# Mutations in a minibinder against an SCP2 domain-containing protein

The target is an SCP2 domain-containing protein, or possibly one domain of it.

Target sequence: MATIEEIKNALNNWAKMLENPEIAEEFEGYNKTMQFIFPDINLNLQLVFKDKTAKVVDGFNDKAEMSLKVNSDLFMGISTGDIDPMEAFMNGELKPKGDLADLEKLEIFMDID

Starting binder, 87 residues: LLSEEVVRRIKEKGVGLMGFMEVVRRMKRRYGFSDEELERFARDFLEEVDRLGKEYPPDEDPNDYDMPPEVRRILLELYRRYLRRKQ

The predicted pose of the binder on its target:
């Protein structure tokens, strides 16, 4: 299991990727919430997008447009590039839910490594 | 990307078309598979699903990408096979 601090650091690194103008441009006009549900450690976090920036927020949001359900160590393996997210998805270990357009935004963070 | 016929057949099987399409889109975007290769991949998938002989309820939520476990195993096996061929 990964720690809460490790997961928050990974999400903050994703938020910092928006400091690259090429990545930030993909989020033009994107003012939505992605939430991350980690059942193994009973943790809910959000990545809240506004005006080409994002911040990590604690807790559950029932209005989040995109959600991802995944165990903590698997999320860390995806974030470090050690785990192919498509294999995790097909193994039933990675459970996205949301509109295709929002899923495509989530995939930007997973495809960079 | 895929023919309308193949997409319709996968949808009719109730096996999770949106999840299947995410795999196909990634194969094209990340690994450079051609539309012809992806069409063959999809037809191979349909053949394996047909061999299961199971009936699935209609796929009603376009925002839910879940697929039945045995279908996911088929898809993973085919995905790995096709990736190895690309090397």

The target's site combines nonpolar residues, including M86, F89, M90, P96 and L103, with acidic ones such as D84, E87, E107 and D111. The binder meets it with helix 2, helix 4 and a loop.

All structures and outcomes here are computed predictions, not experimental measurements. Each variant is made from, and compared with, the baseline, meaning the best design so far. Mutations are always in the binder.

## 1. R25F and R72N

R25F replaces a helix 2 arginine that grazes target L100. R72N replaces a helix 4 arginine that rests against target M90 and G92 and hydrogen-bonds to the M90 backbone. This form is predicted to perform worse than the baseline and is dropped.

F25 finds no stable contact, while N72 touches M90 without the hydrogen bond. Shorter reach at position 72 may be the cost, though the two effects cannot be separated.

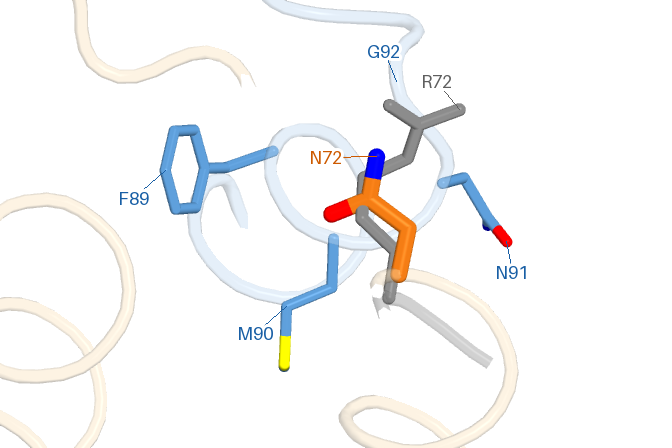
R72N is shown with the old side chain in gray, the new one in orange, and target F89, M90, N91 and G92 in blue. Throughout, dashed lines are the polar contacts of just the one model drawn; the text counts only contacts that most of the models share.

## 2. L76G

L76G removes a helix 4 side chain that lies against target E87 and M90. The variant is predicted to preserve affinity, and the baseline stays.

G76 only brushes M90, and binder R30 gains a salt bridge with target D113. Either the leucine contributes little or the new bridge offsets its loss.

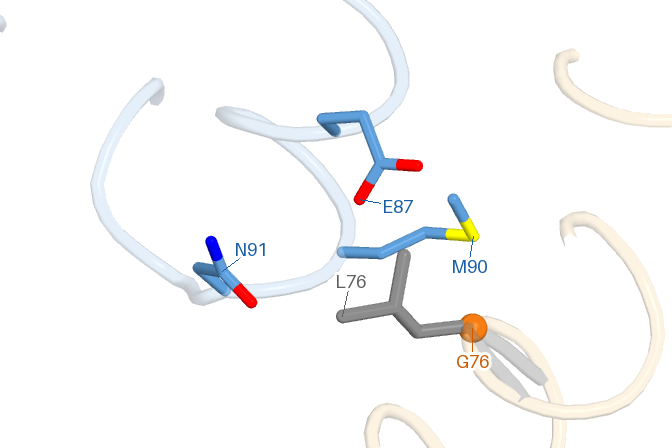
L76G is shown beside target E87, M90 and N91.

## 3. E22D and Y65S

E22D shortens a helix 2 glutamate that touches target L103 and sits near the like-charged E107. Y65S replaces a loop tyrosine that packs against target F89, P96 and L103 and hydrogen-bonds to the backbones of G98 and L100. Predicted binding deteriorates sharply, and neither mutation is kept.

The binder cannot be placed reliably, so its new contacts are unknown. Serine may be too small and polar to cover the nonpolar patch, but E22D could also contribute.

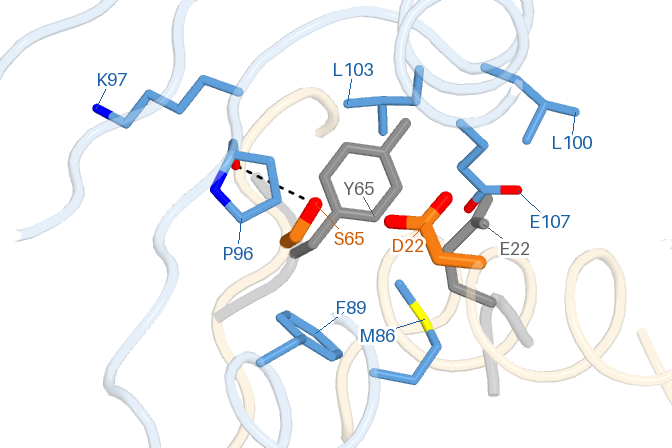
Y65S and E22D appear with target residues including F89, P96, L103 and E107.

## 4. Y65W

Y65W puts a larger ring in place of the loop tyrosine that covers target F89, P96 and L103. The modelled form performs on a par with the baseline and is not adopted.

W65 retains this packing and the G98 hydrogen bond, and trades the bond to L100 for packing against it. Binder E22 shifts from target L103 to M86 and L100, while binder Y79 loses target M86. The patch appears to accept either ring.

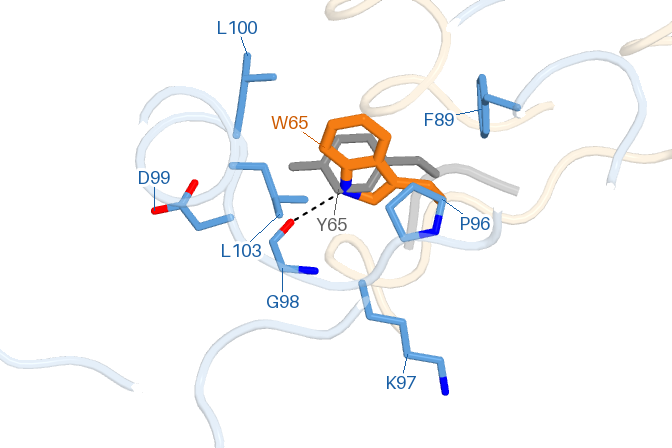
Y65W is shown with target F89, P96 through L100, and L103.

## 5. V23I and R29N

In helix 2, V23I enlarges a valine that contacts target M86, F89 and M90, and R29N replaces an arginine that just reaches target D111. The variant is predicted to lower affinity and is discarded.

I23 keeps the same partners, N29 has no persistent contact, and binder N63 picks up target D99. These contacts do not explain the decline. Crowding at position 23 and loss of positive charge near an acidic surface are both possible.

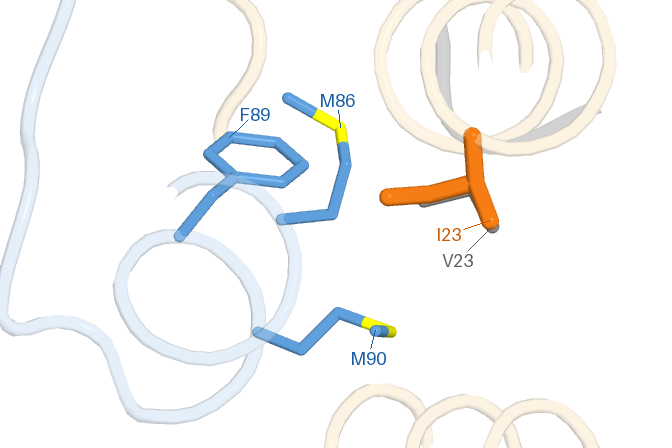
V23I is shown against target M86, F89 and M90.

## 6. N63Q

N63Q lengthens a loop residue that touches target G98 and shares a backbone-to-backbone hydrogen bond with it. Computed binding holds steady, so the baseline is unchanged.

Q63 lacks that bond but packs against G98 and D99 and hydrogen-bonds to D99, apparently an even exchange.

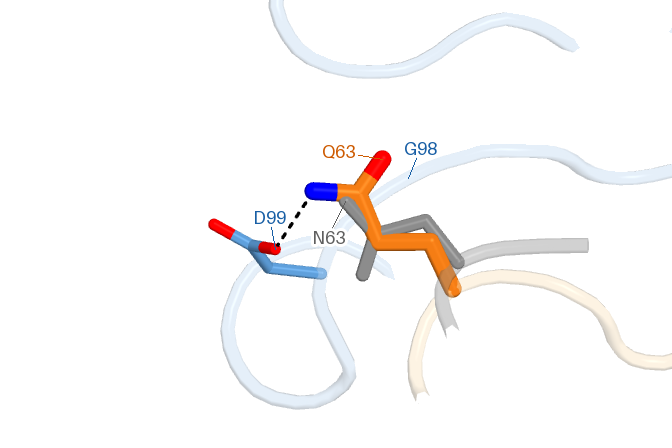
N63Q appears beside target G98 and D99.

## 7. R26W

R26W replaces a helix 2 arginine that forms salt bridges with target D84 and D111 and lies against P85 and M86. This form is predicted to perform far better and becomes the baseline.

W26 gives up both bridges and packs against P85, M86, M110 and D111, while binder N63 gains a hydrogen bond to target D99. Burying nonpolar surface under the broad indole ring probably yields more than the salt bridges, whose charged groups also interact well with water.

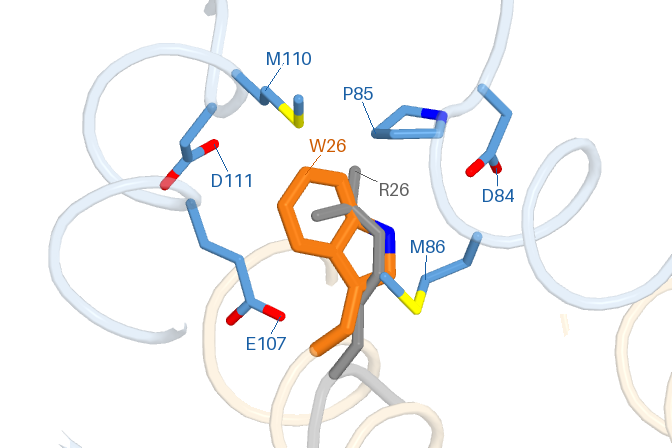
R26W is shown with target D84, P85, M86, E107, M110 and D111.

## 8. Y65Q and Y79N

Y65Q replaces the loop tyrosine over target F89, P96 and L103. Y79N replaces a helix 4 tyrosine that contacts target D84, M86, E87 and M90 and hydrogen-bonds to D84. The variant is predicted to lower affinity greatly and is dropped.

Q65 keeps the tyrosine's packing partners, whereas N79 retains only M90. Among other shifts, binder W26 gains a hydrogen bond to target D84 and binder N63 loses its bond to target D99. The lost packing suggests position 79 as a cause, although neither mutation is isolated.

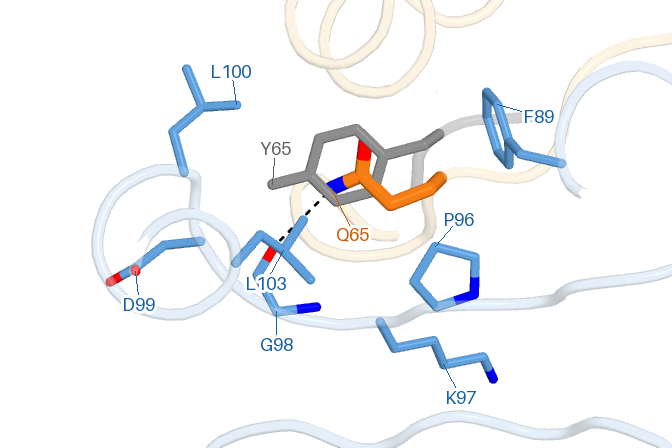
Y65Q appears with target F89, P96 through L100, and L103.

## 9. N63K and Y65P

In the loop, N63K replaces an asparagine hydrogen-bonded to target G98 and D99. Y65P replaces the tyrosine that covers target F89, P96 and L103 and bonds to the G98 and L100 backbones. Predicted binding improves, and both mutations join R26W in the baseline.

K63 keeps the G98 backbone bond but not the D99 bond, and P65 keeps the packing without hydrogen bonds. Binder M18 gains contact with target D99. Proline may stiffen the loop and lysine may suit the acidic surroundings, but neither can be credited alone.

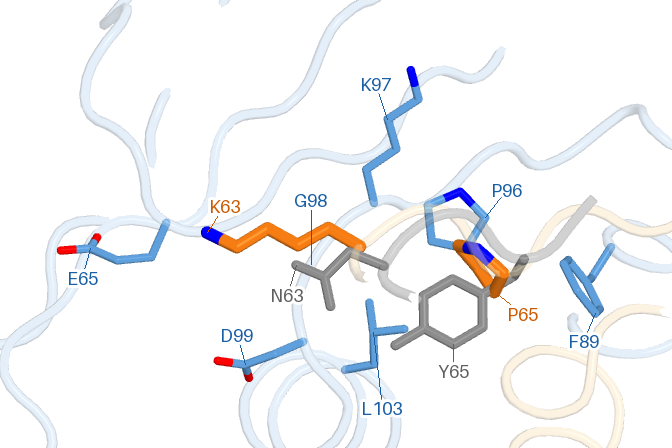
Y65P and N63K are shown with target residues including F89, P96, G98, D99 and L103.

## 10. E22W

E22W replaces the helix 2 glutamate that touches target L103 near the negatively charged E107. The modelled form outperforms the baseline, and E22W is carried forward.

W22 packs against target M86, F89, P96, L100, L103 and E107, and hydrogen-bonds to E107 and the L103 backbone. It likely both relieves charge repulsion and fills a largely nonpolar space.

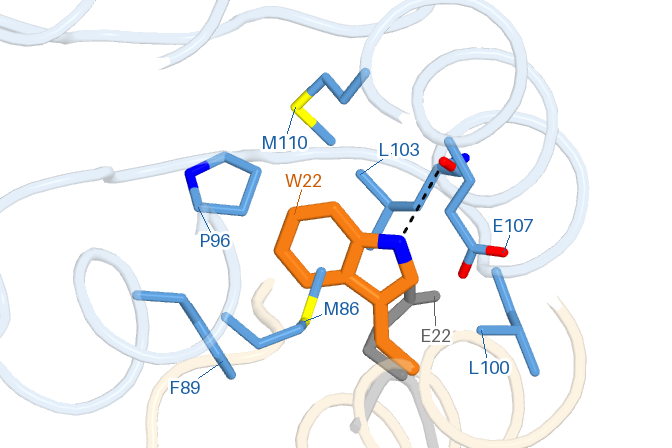
E22W is shown among target M86, F89, P96, L100, L103, E107 and M110.

## 11. R30K

R30K replaces a helix 2 arginine that forms salt bridges with target D111 and D113 and hydrogen-bonds to the I112 backbone. The variant is expected to preserve affinity and is not adopted.

K30 makes the same interactions, suggesting that either positive side chain serves this acidic stretch.

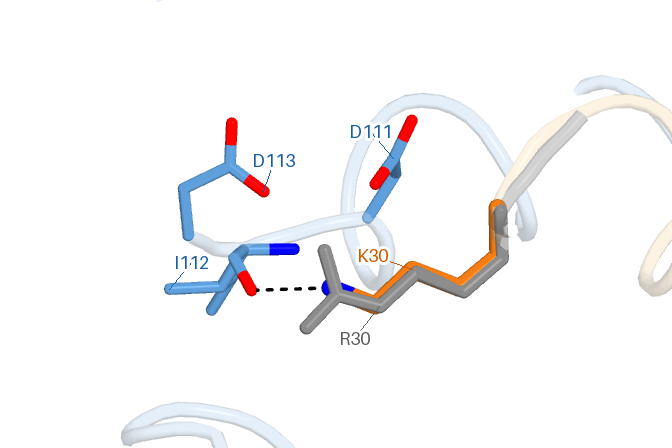
R30K appears beside target D111, I112 and D113.

## 12. L75V

L75V shortens a helix 4 leucine resting on target M90. Predicted binding holds steady, and the baseline stays.

V75 still reaches M90, and binder M67 gains contact with target F89. A smaller nonpolar side chain seems sufficient here.

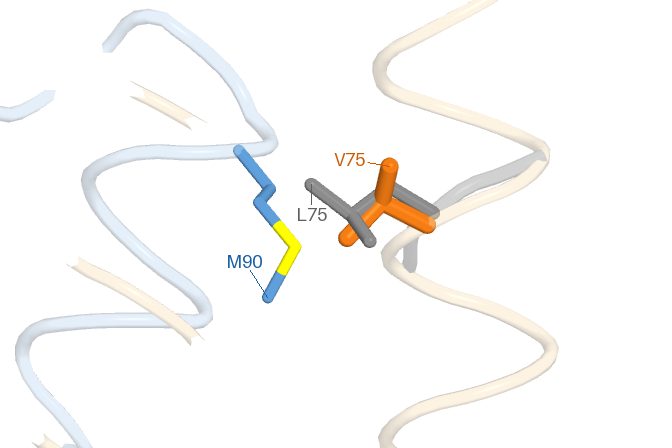
L75V is shown next to target M90.

## 13. Y79I

Y79I replaces the helix 4 tyrosine that spans target D84, M86, E87 and M90 and hydrogen-bonds to D84. This form is predicted to perform far worse than the baseline and is discarded.

I79 only skims M90. Binder W22 also loses its bond to the target L103 backbone, and binder V23 and W26 lose target M90 and M110, respectively. The short, branched side chain probably cannot cover the surface that a flat ring does, and the disturbance appears to spread to helix 2.

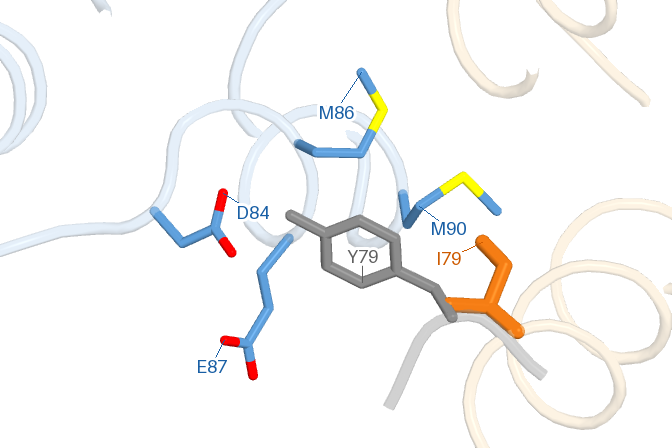
Y79I is shown with target D84, M86, E87 and M90.

## 14. K63R

K63R replaces the loop lysine that touches target G98 and bonds to it backbone to backbone. The variant is modelled as affinity-preserving, so lysine stays.

R63 keeps these contacts and adds a hydrogen bond to the backbone of target E65, while binder D64 loses its packing against target K97. The changes may cancel, or both may matter little.

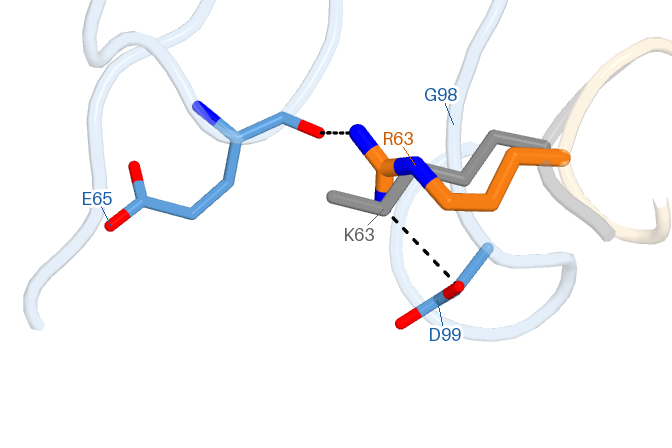
K63R appears with target E65, G98 and D99.

## 15. M18S and Y79H

M18S replaces a helix 2 methionine lying against target D99 and L100. Y79H replaces the helix 4 tyrosine over target D84, M86, E87 and M90. Computed binding holds steady, and the baseline is retained.

S18 only grazes L100, and H79 packs against E87 and M90. Binder W26 gains a hydrogen bond to target D84, and binder K63 and M67 pick up target D99 and F89, respectively. Set beside the isoleucine and asparagine variants, this suggests that an aromatic ring matters at position 79, though the added contacts may also compensate.

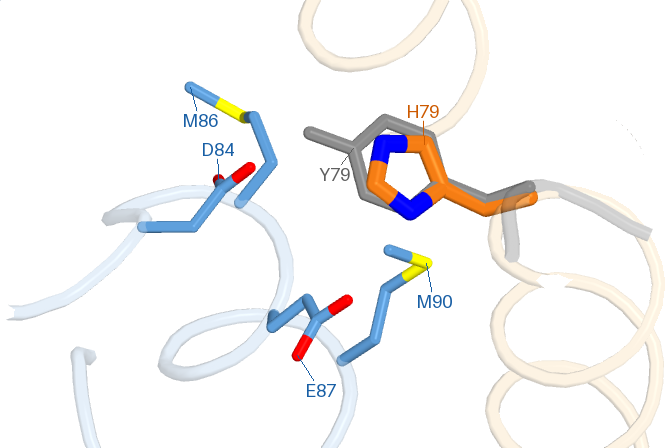
Y79H is shown against target D84, M86, E87 and M90.

## 16. R72W and L76K

In helix 4, R72W replaces the arginine bonded to the target M90 backbone, and L76K replaces the leucine against target E87 and M90. The modelled form performs worse than the baseline and is dropped.

W72 contacts F89 and M90 without the backbone bond, while K76 touches M90 and hydrogen-bonds to N91. Binder P65 loses target L103, although helix 2 gains some packing. Both variants that replace R72 lose its hydrogen bond and fare worse, which hints that the bond matters, but each carries a second mutation.

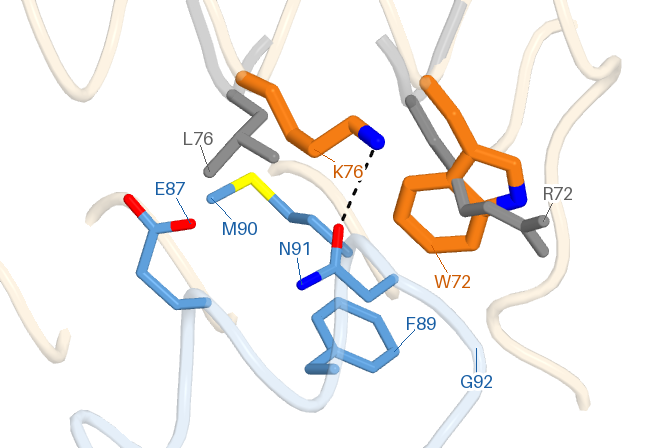
R72W and L76K appear with target E87 and F89 through G92.

## 17. R25K

R25K replaces a helix 2 arginine that, in this baseline, touches target E104 and forms a salt bridge with it. The variant is predicted to preserve affinity and is not adopted.

K25 keeps the bridge and adds contact with L100, while binder R29 gains a bridge to target E26. Retaining the charge probably accounts for the similar result.

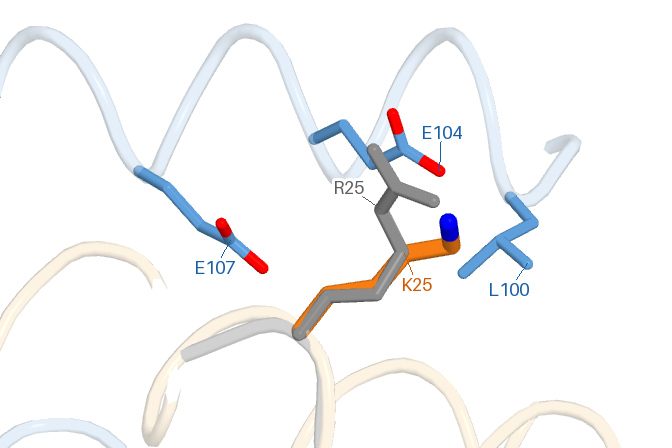
R25K is shown beside target L100, E104 and E107.

## 18. R80Y

R80Y replaces a helix 4 arginine that rests on target E87 and forms a salt bridge with it. Predicted binding holds steady, leaving the baseline unchanged.

Y80 still touches E87 and substitutes a hydrogen bond for the bridge, while binder Y79 loses its contact with that residue. A positive charge appears optional here.

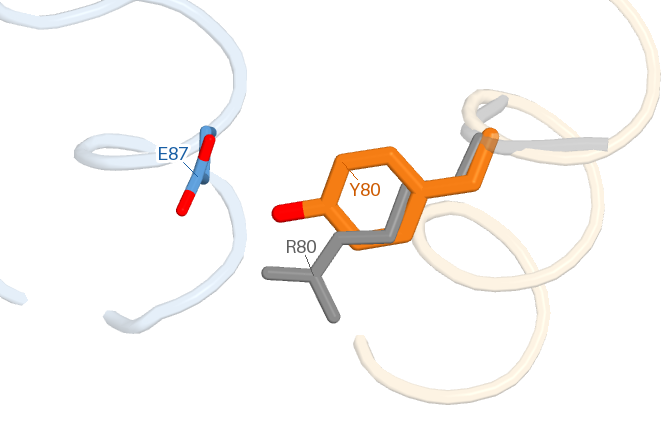
R80Y is shown next to target E87.

## Final design

The best design overall carries E22W, R26W, N63K and Y65P. It is predicted to bind far better than the starting binder, and its interface is modelled with confidence.

Final sequence: LLSEEVVRRIKEKGVGLMGFMWVVRWMKRRYGFSDEELERFARDFLEEVDRLGKEYPPDEDPKDPDMPPEVRRILLELYRRYLRRKQ

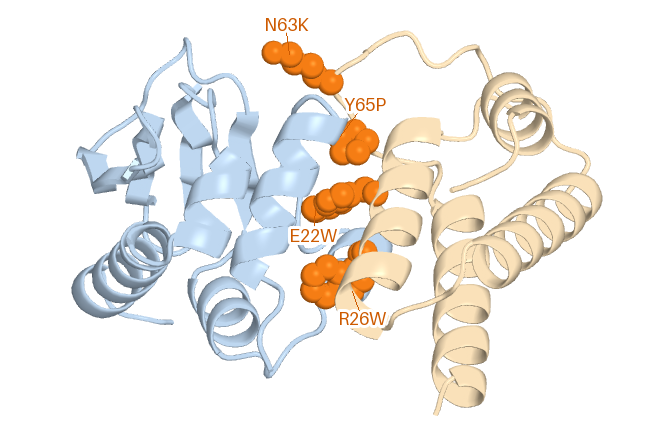
The final complex shows the target in pale blue and the binder in pale orange, with side chains that differ from the start as orange spheres.

## What the target favors in a binder

The predictions favor tryptophan at binder positions 22 and 26, covering the nonpolar surface around target M86, F89, L103 and M110, even at the cost of salt bridges. They also favor an aromatic ring at position 79, where tyrosine serves and histidine is tolerated alongside M18S. In the loop, they favor K63 and P65 together, which keep the backbone bond to target G98 and the packing against target F89, P96 and L103.

Arginine and lysine do about equally well at binder positions 25 and 30, which face acidic target residues. Positions 75, 76 and 80 tolerate the single mutations tried, without predicted gain.

The predictions argue against isoleucine at position 79 and against leaving a glutamate at position 22 near target E107. With less certainty, because the mutations come in pairs, they also disfavor asparagine at 79, serine or glutamine at 65, replacing R72, and enlarging V23 while removing the charge of R29.